# Side-chain replacements in a minibinder against a DUF6221 family protein

The site on this DUF6221 family protein from Actinomycetes mixed exposed hydrophobic side chains with charged residues and open loop backbone. A 72-residue helical minibinder had to cover the greasy parts without stranding the polar groups between them.

Target sequence: MDDVIAFLRARVDEDEKTALTVPVGEPLCHPPAHWLPGADPGGEKRWVMGTFKDIDAHTVEAAEHIARHDPARVLREVEAKRQLLDRHMPGEYGQCVTCHVGAYSCGCCSWGDFPCDTVRLLALAYADHKEFRREWRP

Starting binder: GLSLYEIAYILARRIARRAFEKGYSPEDVAEMAESIADALVEYGMVSPDDYDEMFMYVAYYAMLELRRERRQ

Structure prediction before any mutation:
């Protein structure tokens, strides 16, 4: 059960590390990198500015998607995920300390069980990872 | 932080280098500058009120930088 918290913290730490190591342009020497889509003449090809040298994304849609999910955006997502994890921790009796307080247990409901739905939904973002366990699915 | 002028110069250098590598014309550079200014406004990095100024500075400095690159 507590393995899912360790799993998620490791994955979130990896996301943070990757985002922080993306090179910034020379005048902007401080992470996080911000990305912008640029267009070649005629608008057929797009490139991503803000990475060391440009990234040719080859299509408008790809460049816009890549730029939208830049390292700065990823770090904001990391912070949100960490705050959710901090709030949805197992208590002394193995229940989620947040979900349990908000629910009445009648013995016919599994409200407040850990891992709770919040933690299980967070883990889905990493369901392709080799250490992901199927029993964590909601 | 960076002034609007400094931001425009940074972006202009990146546009000019790409245009030099690809063999684009000064007219092509102006089009690229427009695309960048549009994106800056769309993503909330530049106020719409500053759009014309950002476009003009980026285009102007990109064309100057492209000429410099071509002279070696």
């Amino acid at each position: 059960m507590d393995d899912v918290i360790a799993f998620l913290r490791a994955r979130v730490d990896e996301d943070e590390k990757t985002a922080l190591t993306v090179p910034v342009g020379e005048p902007l020497c401080h992470p996080p990198a911000h990305w912008l889509p640029g267009a070649d003449p005629g608008g057929e090809k797009r490139w991503v500015m803000g990475t060391f040298k440009d990234i040719d994304a080859h299509t408008v849609e790809a460049a816009e998607h890549i730029a939208r999910h830049d390292p700065a955006r990823v770090l904001r997502e990391v912070e949100a995920k960490r705050q959710l994890l901090d709030r949805h921790m197992p208590g002394e009796y193995g229940q989620c300390v947040t979900c349990h307080v908000g629910a009445y247990s009648c013995g016919c409901c599994s409200w407040g069980d850990f891992p709770c739905d919040t933690v299980r939904l967070l883990a889905l973002a990493y369901a392709d990872h080799k250490e992901f366990r199927r029993e964590w699915r909601p | 932080g960076l002034s609007l002028y400094e931001i425009a110069y940074i972006l202009a250098r990146r546009i000019a280098r790409r245009a030099f590598e690809k063999g684009y014309s000064p007219e092509d550079v102006a089009e690229m500058a427009e695309s960048i200014a549009d994106a800056l406004v769309e993503y909330g990095m530049v106020s719409p009120d500053d759009y014309d100024e950002m476009f003009m500075y980026v285009a102007y400095y990109a064309m100057l930088e492209l000429r410099r690159e071509r002279r070696q």

Structures and effects were all computed rather than measured, each effect reflecting how a model rated the predicted interface. Every candidate was compared with the parent sequence, the best design up to that point. Residues belong to the binder unless marked as the target's.

## 1. Ile15→Gln + Asp28→Ser

Ile15, in the first helix, grazed target Met49, and Asp28, in the second, rested on target Pro41. The pair was predicted to weaken binding. No reliable pose emerged, and either replacement could have been responsible.

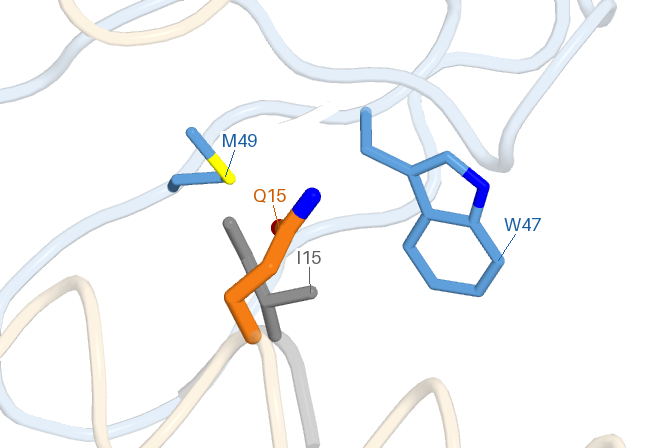
Ile15→Gln beside target Trp47 and Met49, with the old side chain gray, the new one orange and target residues blue. Dashes in these pictures mark polar contacts in a single prediction; only those that persist from model to model count as bonds in the text.

## 2. Lys22→Arg

Lys22 formed a salt bridge with target Asp56. The replacement was predicted to be neutral. Arginine kept the bridge, suggesting that either cation served.

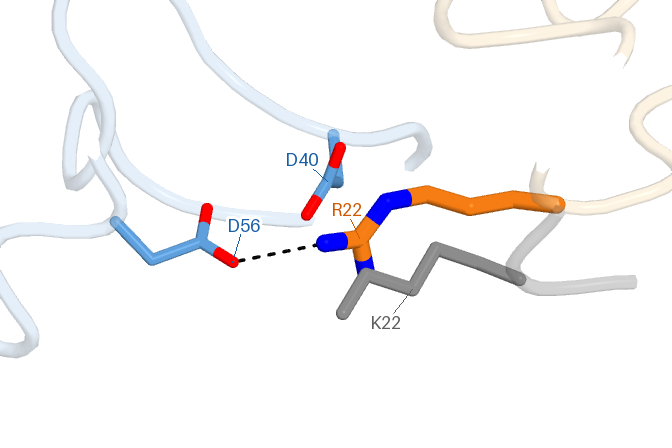
Lys22→Arg with target Asp40 and Asp56.

## 3. Ile36→Phe

Ile36, in the second helix, lay against target Met49. This candidate was predicted to bind worse. It could not be placed confidently, perhaps because the ring was too bulky.

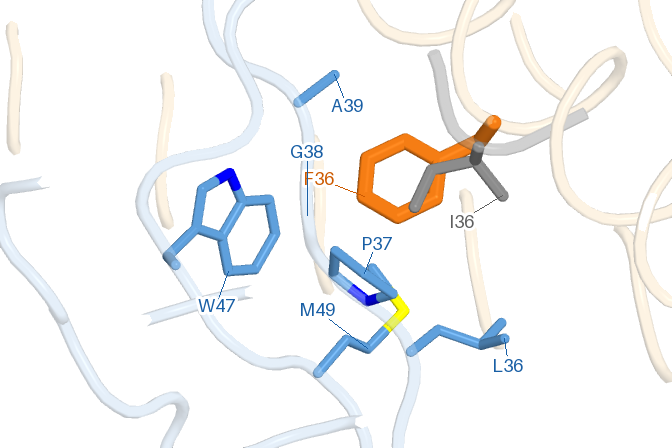
Ile36→Phe near target Leu36, Pro37, Trp47 and Met49.

## 4. Leu2→Phe + Tyr24→Ala + Met45→Ile

All were loop positions. Leu2 touched target Leu28, Met45 brushed target Leu36, and Tyr24 covered target Asp40 and Pro41, hydrogen-bonding to the aspartate. Predicted binding diminished sharply, leaving no dependable pose. Losing the tyrosine was a plausible but unisolated cause.

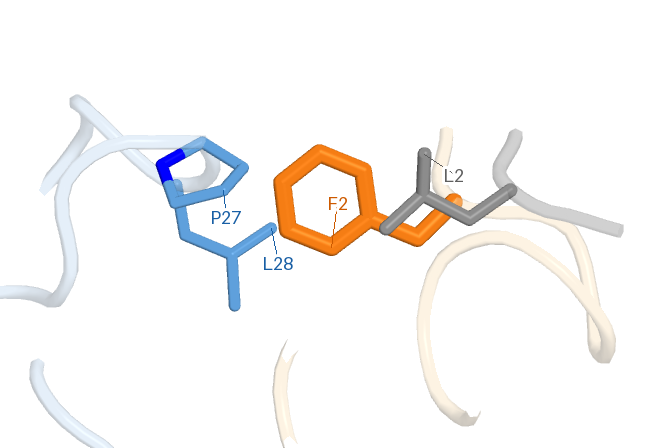
Leu2→Phe, overlaid on the parent's pose, with target Pro27 and Leu28.

## 5. Ile36→Val + Ala39→Gln

Ile36 met target Met49, and Ala39 sat against target Pro37. The candidate scored below the parent sequence. Its placement was uncertain; glutamine may have been too long for alanine's space.

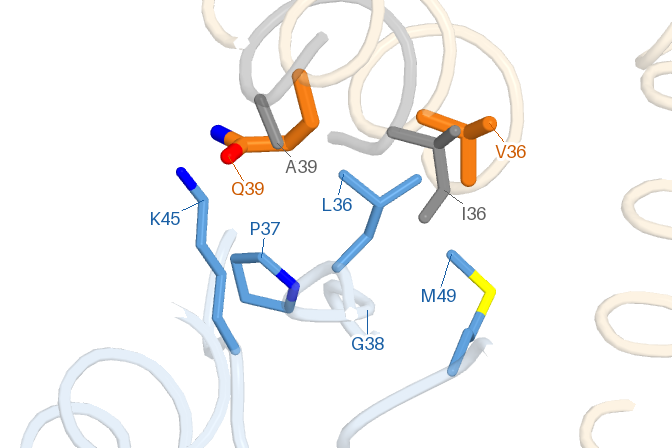
Ala39→Gln + Ile36→Val near target Pro37, Lys45 and Met49.

## 6. Arg18→Leu + Lys22→Val

Arg18, in the first helix, lay on target Trp47 and bridged target Asp40 and Asp56; Lys22 shared Asp56. These replacements were predicted to be strongly deleterious. No convincing pose remained, probably because hydrocarbon side chains left the acidic patch without partners.

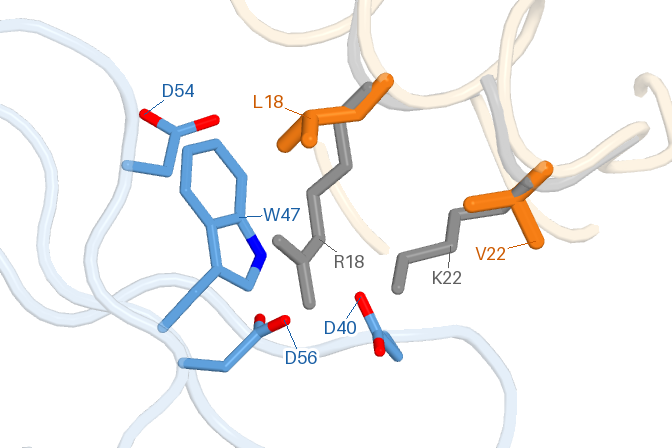
Arg18→Leu + Lys22→Val, overlaid on the parent's pose, with target Asp40, Trp47, Asp54 and Asp56.

## 7. Arg17→Asn + Tyr24→Phe + Ser35→Gln

Arg17 had no steady partner, while Tyr24 hydrogen-bonded to target Asp40 and Ser35 to the backbone of target Ala39. The model predicted weaker binding and settled on no firm pose. Removing the hydroxyls may have contributed.

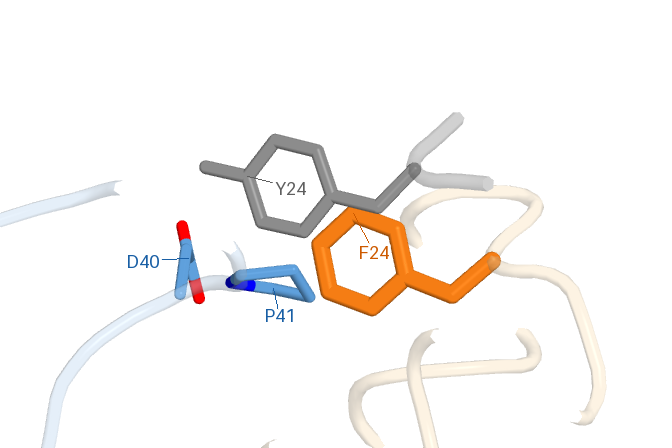
Tyr24→Phe with target Asp40 and Pro41.

## 8. Leu11→Tyr + Tyr43→Lys

Leu11, in the first helix, touched target Met49, and Tyr43, late in the second, leaned on target Pro37. Together the replacements were predicted to boost binding greatly, and this became the parent sequence.

Tyr11 spanned target Leu36 and Met49. Lys43 lay along target Leu36, hydrogen-bonded to the backbone of target Trp35 and Ala67, and formed a salt bridge with target Asp70. Met45 also reached target His34. Broader hydrophobic cover and an amine reaching polar acceptors may both have helped; their shares were not separated.

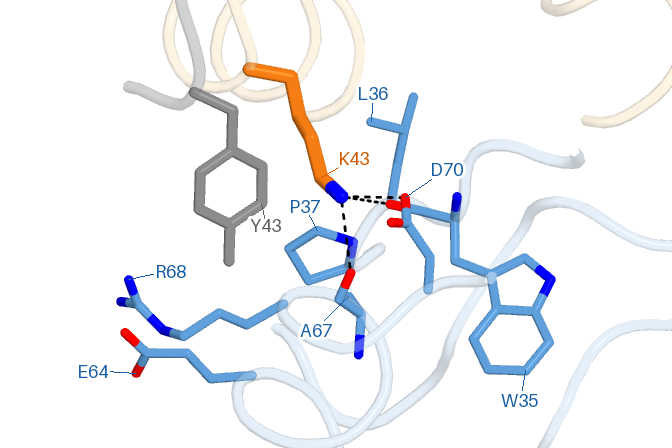
Tyr43→Lys among target Trp35, Leu36, Pro37, Ala67 and Asp70.

## 9. Tyr11→Gln + Arg18→Tyr + Tyr24→Phe

Tyr11 covered target Leu36 and Met49, Arg18 now bridged target Asp40 and Asp54, and Tyr24 bonded to target Asp40. The candidate scored far below its parent, with no trustworthy pose. Stripping target Asp40 of these partners while shrinking the hydrophobic cover probably cost too much.

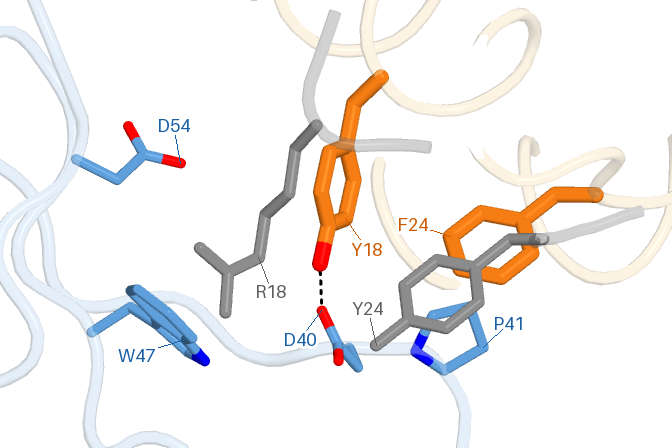
Arg18→Tyr + Tyr24→Phe with target Asp40, Pro41, Trp47 and Asp54.

## 10. Glu31→Gln + Ile36→Val

Glu31 touched target Pro41 and bonded to the backbone of target Gly42; Ile36 met target Met49. Predicted binding was essentially unchanged, so the parent stayed. Gln31 kept the hydrogen bond and Val36 the packing. Valine's tolerance here pointed toward Gln39 as the problem in candidate 5, although the parents differed.

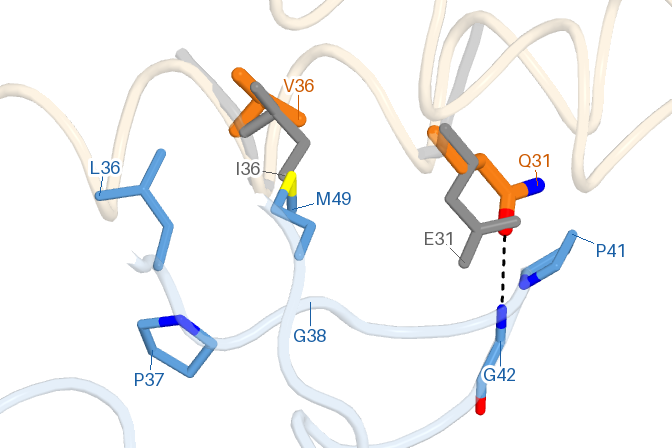
Glu31→Gln + Ile36→Val near target Pro41, Gly42 and Met49.

## 11. Ala39→Ser

In this parent, Ala39 rested on target Leu36. Serine was predicted to strengthen binding and was carried forward. It touched target Leu36 and Pro37 and hydrogen-bonded to the Pro37 backbone and to target Lys45, which also gained a salt bridge from Asp38. A hydroxyl apparently satisfied nearby polar groups while adding little bulk.

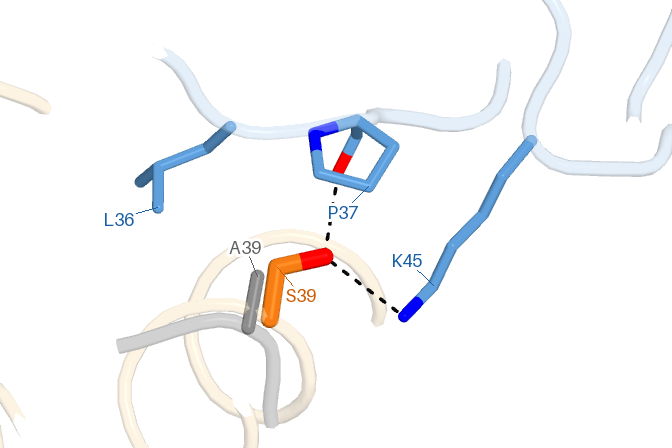
Ala39→Ser with target Leu36, Pro37 and Lys45.

## 12. Leu40→Ile

Leu40, in the second helix, lay against target Leu36. The isomer was predicted to be neutral and was not kept. Ile40 only skimmed that leucine, but Met45 moved onto it from target His34, possibly compensating.

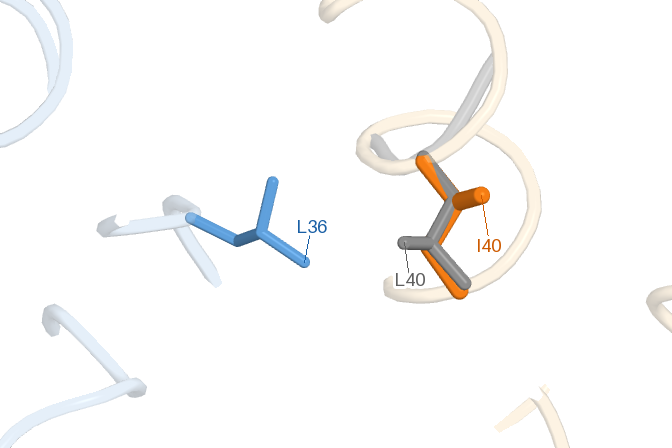
Leu40→Ile beside target Leu36.

## 13. Arg14→Met + Ile15→Val + Ile36→Ala

All three bordered target Met49, Ile15 only lightly. Arg14 also bonded to the backbone of target Val24 and bridged target Glu26. The combination was predicted to be beneficial and became the parent sequence.

Met14 gave up those polar links and lay across target Met49, Gly50 and Thr51. Ala36 still reached target Met49, and Val15 made only glancing contacts. Less bulk around the methionine may have let the helices seat better, but no single replacement could be credited.

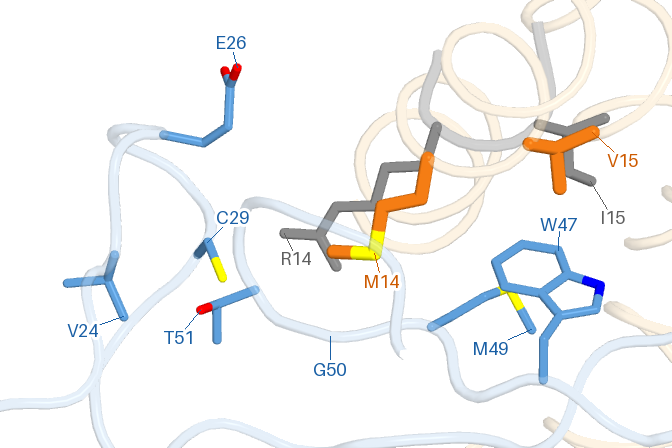
Arg14→Met + Ile15→Val near target Glu26, Trp47, Met49, Gly50 and Thr51.

## 14. Leu2→Asn + Met14→His + Glu42→Asp

Leu2 grazed target Leu28, Met14 covered target Met49 through Thr51, and Glu42 paired with target Lys45. The candidate scored level with the parent, which was retained. His14 covered the same stretch and Asp42 kept the bridge. Asn2 had no steady partner, suggesting that the terminus contributed little.

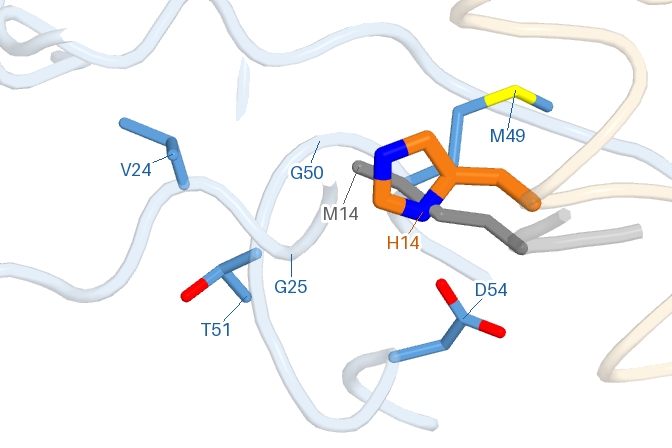
Met14→His with target Met49, Gly50 and Thr51.

## 15. Arg18→Ile + Asp38→Ser + Lys43→Phe

Arg18 bridged target Asp40, Asp54 and Asp56, Asp38 paired with target Lys45, and Lys43 with target Asp70. This candidate was predicted to bind far worse. No credible pose was found, consistent with removing complementary charges across the site.

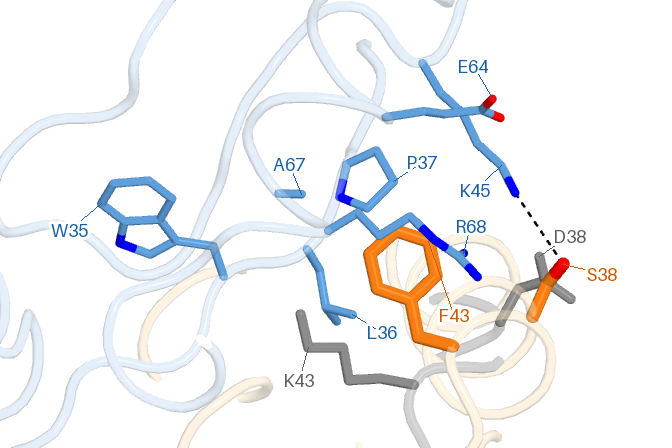
Lys43→Phe + Asp38→Ser near target Trp35, Leu36, Lys45 and Ala67.

## 16. Arg13→Asn + Asp38→Met + Lys43→Pro

The old residues formed salt bridges with target Glu26, Lys45 and Asp70, respectively. Binding was predicted to weaken greatly. The binder shifted and these bridges vanished: Asn13 touched target Leu28, while Met38 and Pro43 merely brushed target Lys45 and Arg68. Proline may also have distorted the helix.

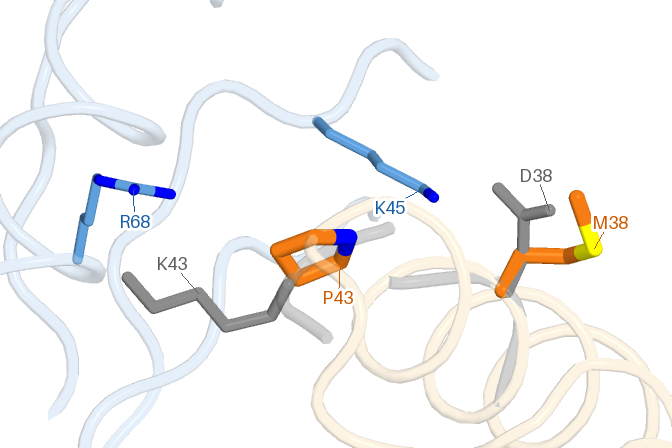
Lys43→Pro + Asp38→Met with target Lys45 and Arg68, the old binder overlaid on the new pose.

## 17. Met32→Phe

Met32, in the second helix, touched target Pro41. The replacement was predicted to be highly deleterious. Phe32 actually reached more surface, across target Ala39, Asp40, Pro41 and Trp47, although Arg18 lost target Asp56 and contacts with target Leu28 disappeared. The contacts did not clearly explain so large an effect; the rigid ring may have crowded Arg18's surroundings.

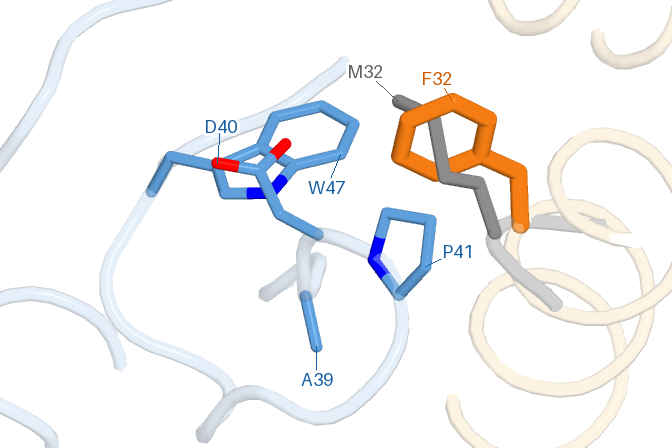
Met32→Phe with target Ala39, Asp40, Pro41 and Trp47.

## 18. Tyr11→His + Arg18→His

Tyr11 covered target Leu36 and Met49 and bonded to the backbone of target His34. Arg18 bridged the aspartate cluster beside target Trp47. The candidate scored far below the parent sequence. His11 kept only target Leu36. His18 still touched the tryptophan and hydrogen-bonded to target Asp40 and Asp54, but made no salt bridges. Short, mostly uncharged histidine probably lacked the reach at one position and the charge at the other.

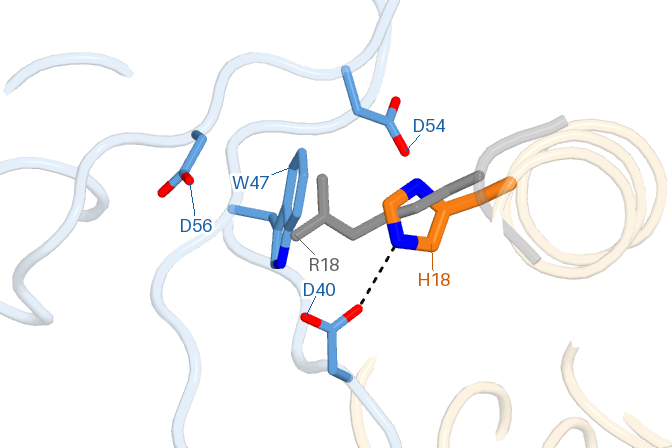
Arg18→His with target Asp40, Trp47, Asp54 and Asp56.

## The resulting design

Candidate 13 was the best overall, carrying Leu11→Tyr + Arg14→Met + Ile15→Val + Ile36→Ala + Ala39→Ser + Tyr43→Lys. It was predicted to bind far better than the starting binder, with a confidently modelled interface.

Final binder: GLSLYEIAYIYARMVARRAFEKGYSPEDVAEMAESAADSLVEKGMVSPDDYDEMFMYVAYYAMLELRRERRQ

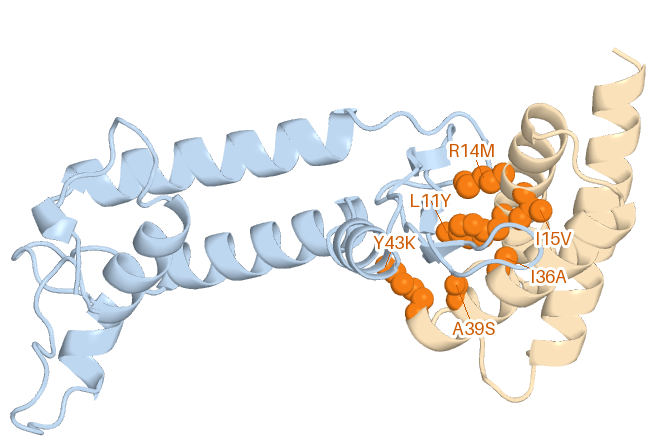
The final complex, with the target pale blue, the binder pale orange and side chains that differ from the start as orange spheres.

## What this target wants

The predictions favored a hydrophobic center over target Leu36 and Met49: tyrosine at 11, methionine or histidine at 14, and a small or aliphatic residue at 36. Around it they favored matched charges, with Arg18 at the target's aspartate cluster, Lys43 reaching target Asp70 and nearby backbone, and acids at 38 and 42 facing target Lys45. Serine suited position 39, and Tyr24 appeared worth keeping against target Asp40 and Pro41. Of these preferences, only Ser39 was isolated as a gain.

The predictions disfavored phenylalanine at 32 or 36, even where it added contact, and probably a long side chain at 39. Every candidate that replaced Arg18, Tyr24 or Lys43 scored below its parent, though always alongside other replacements. Conservative changes at 22, 31, 40 and 42 were tolerated.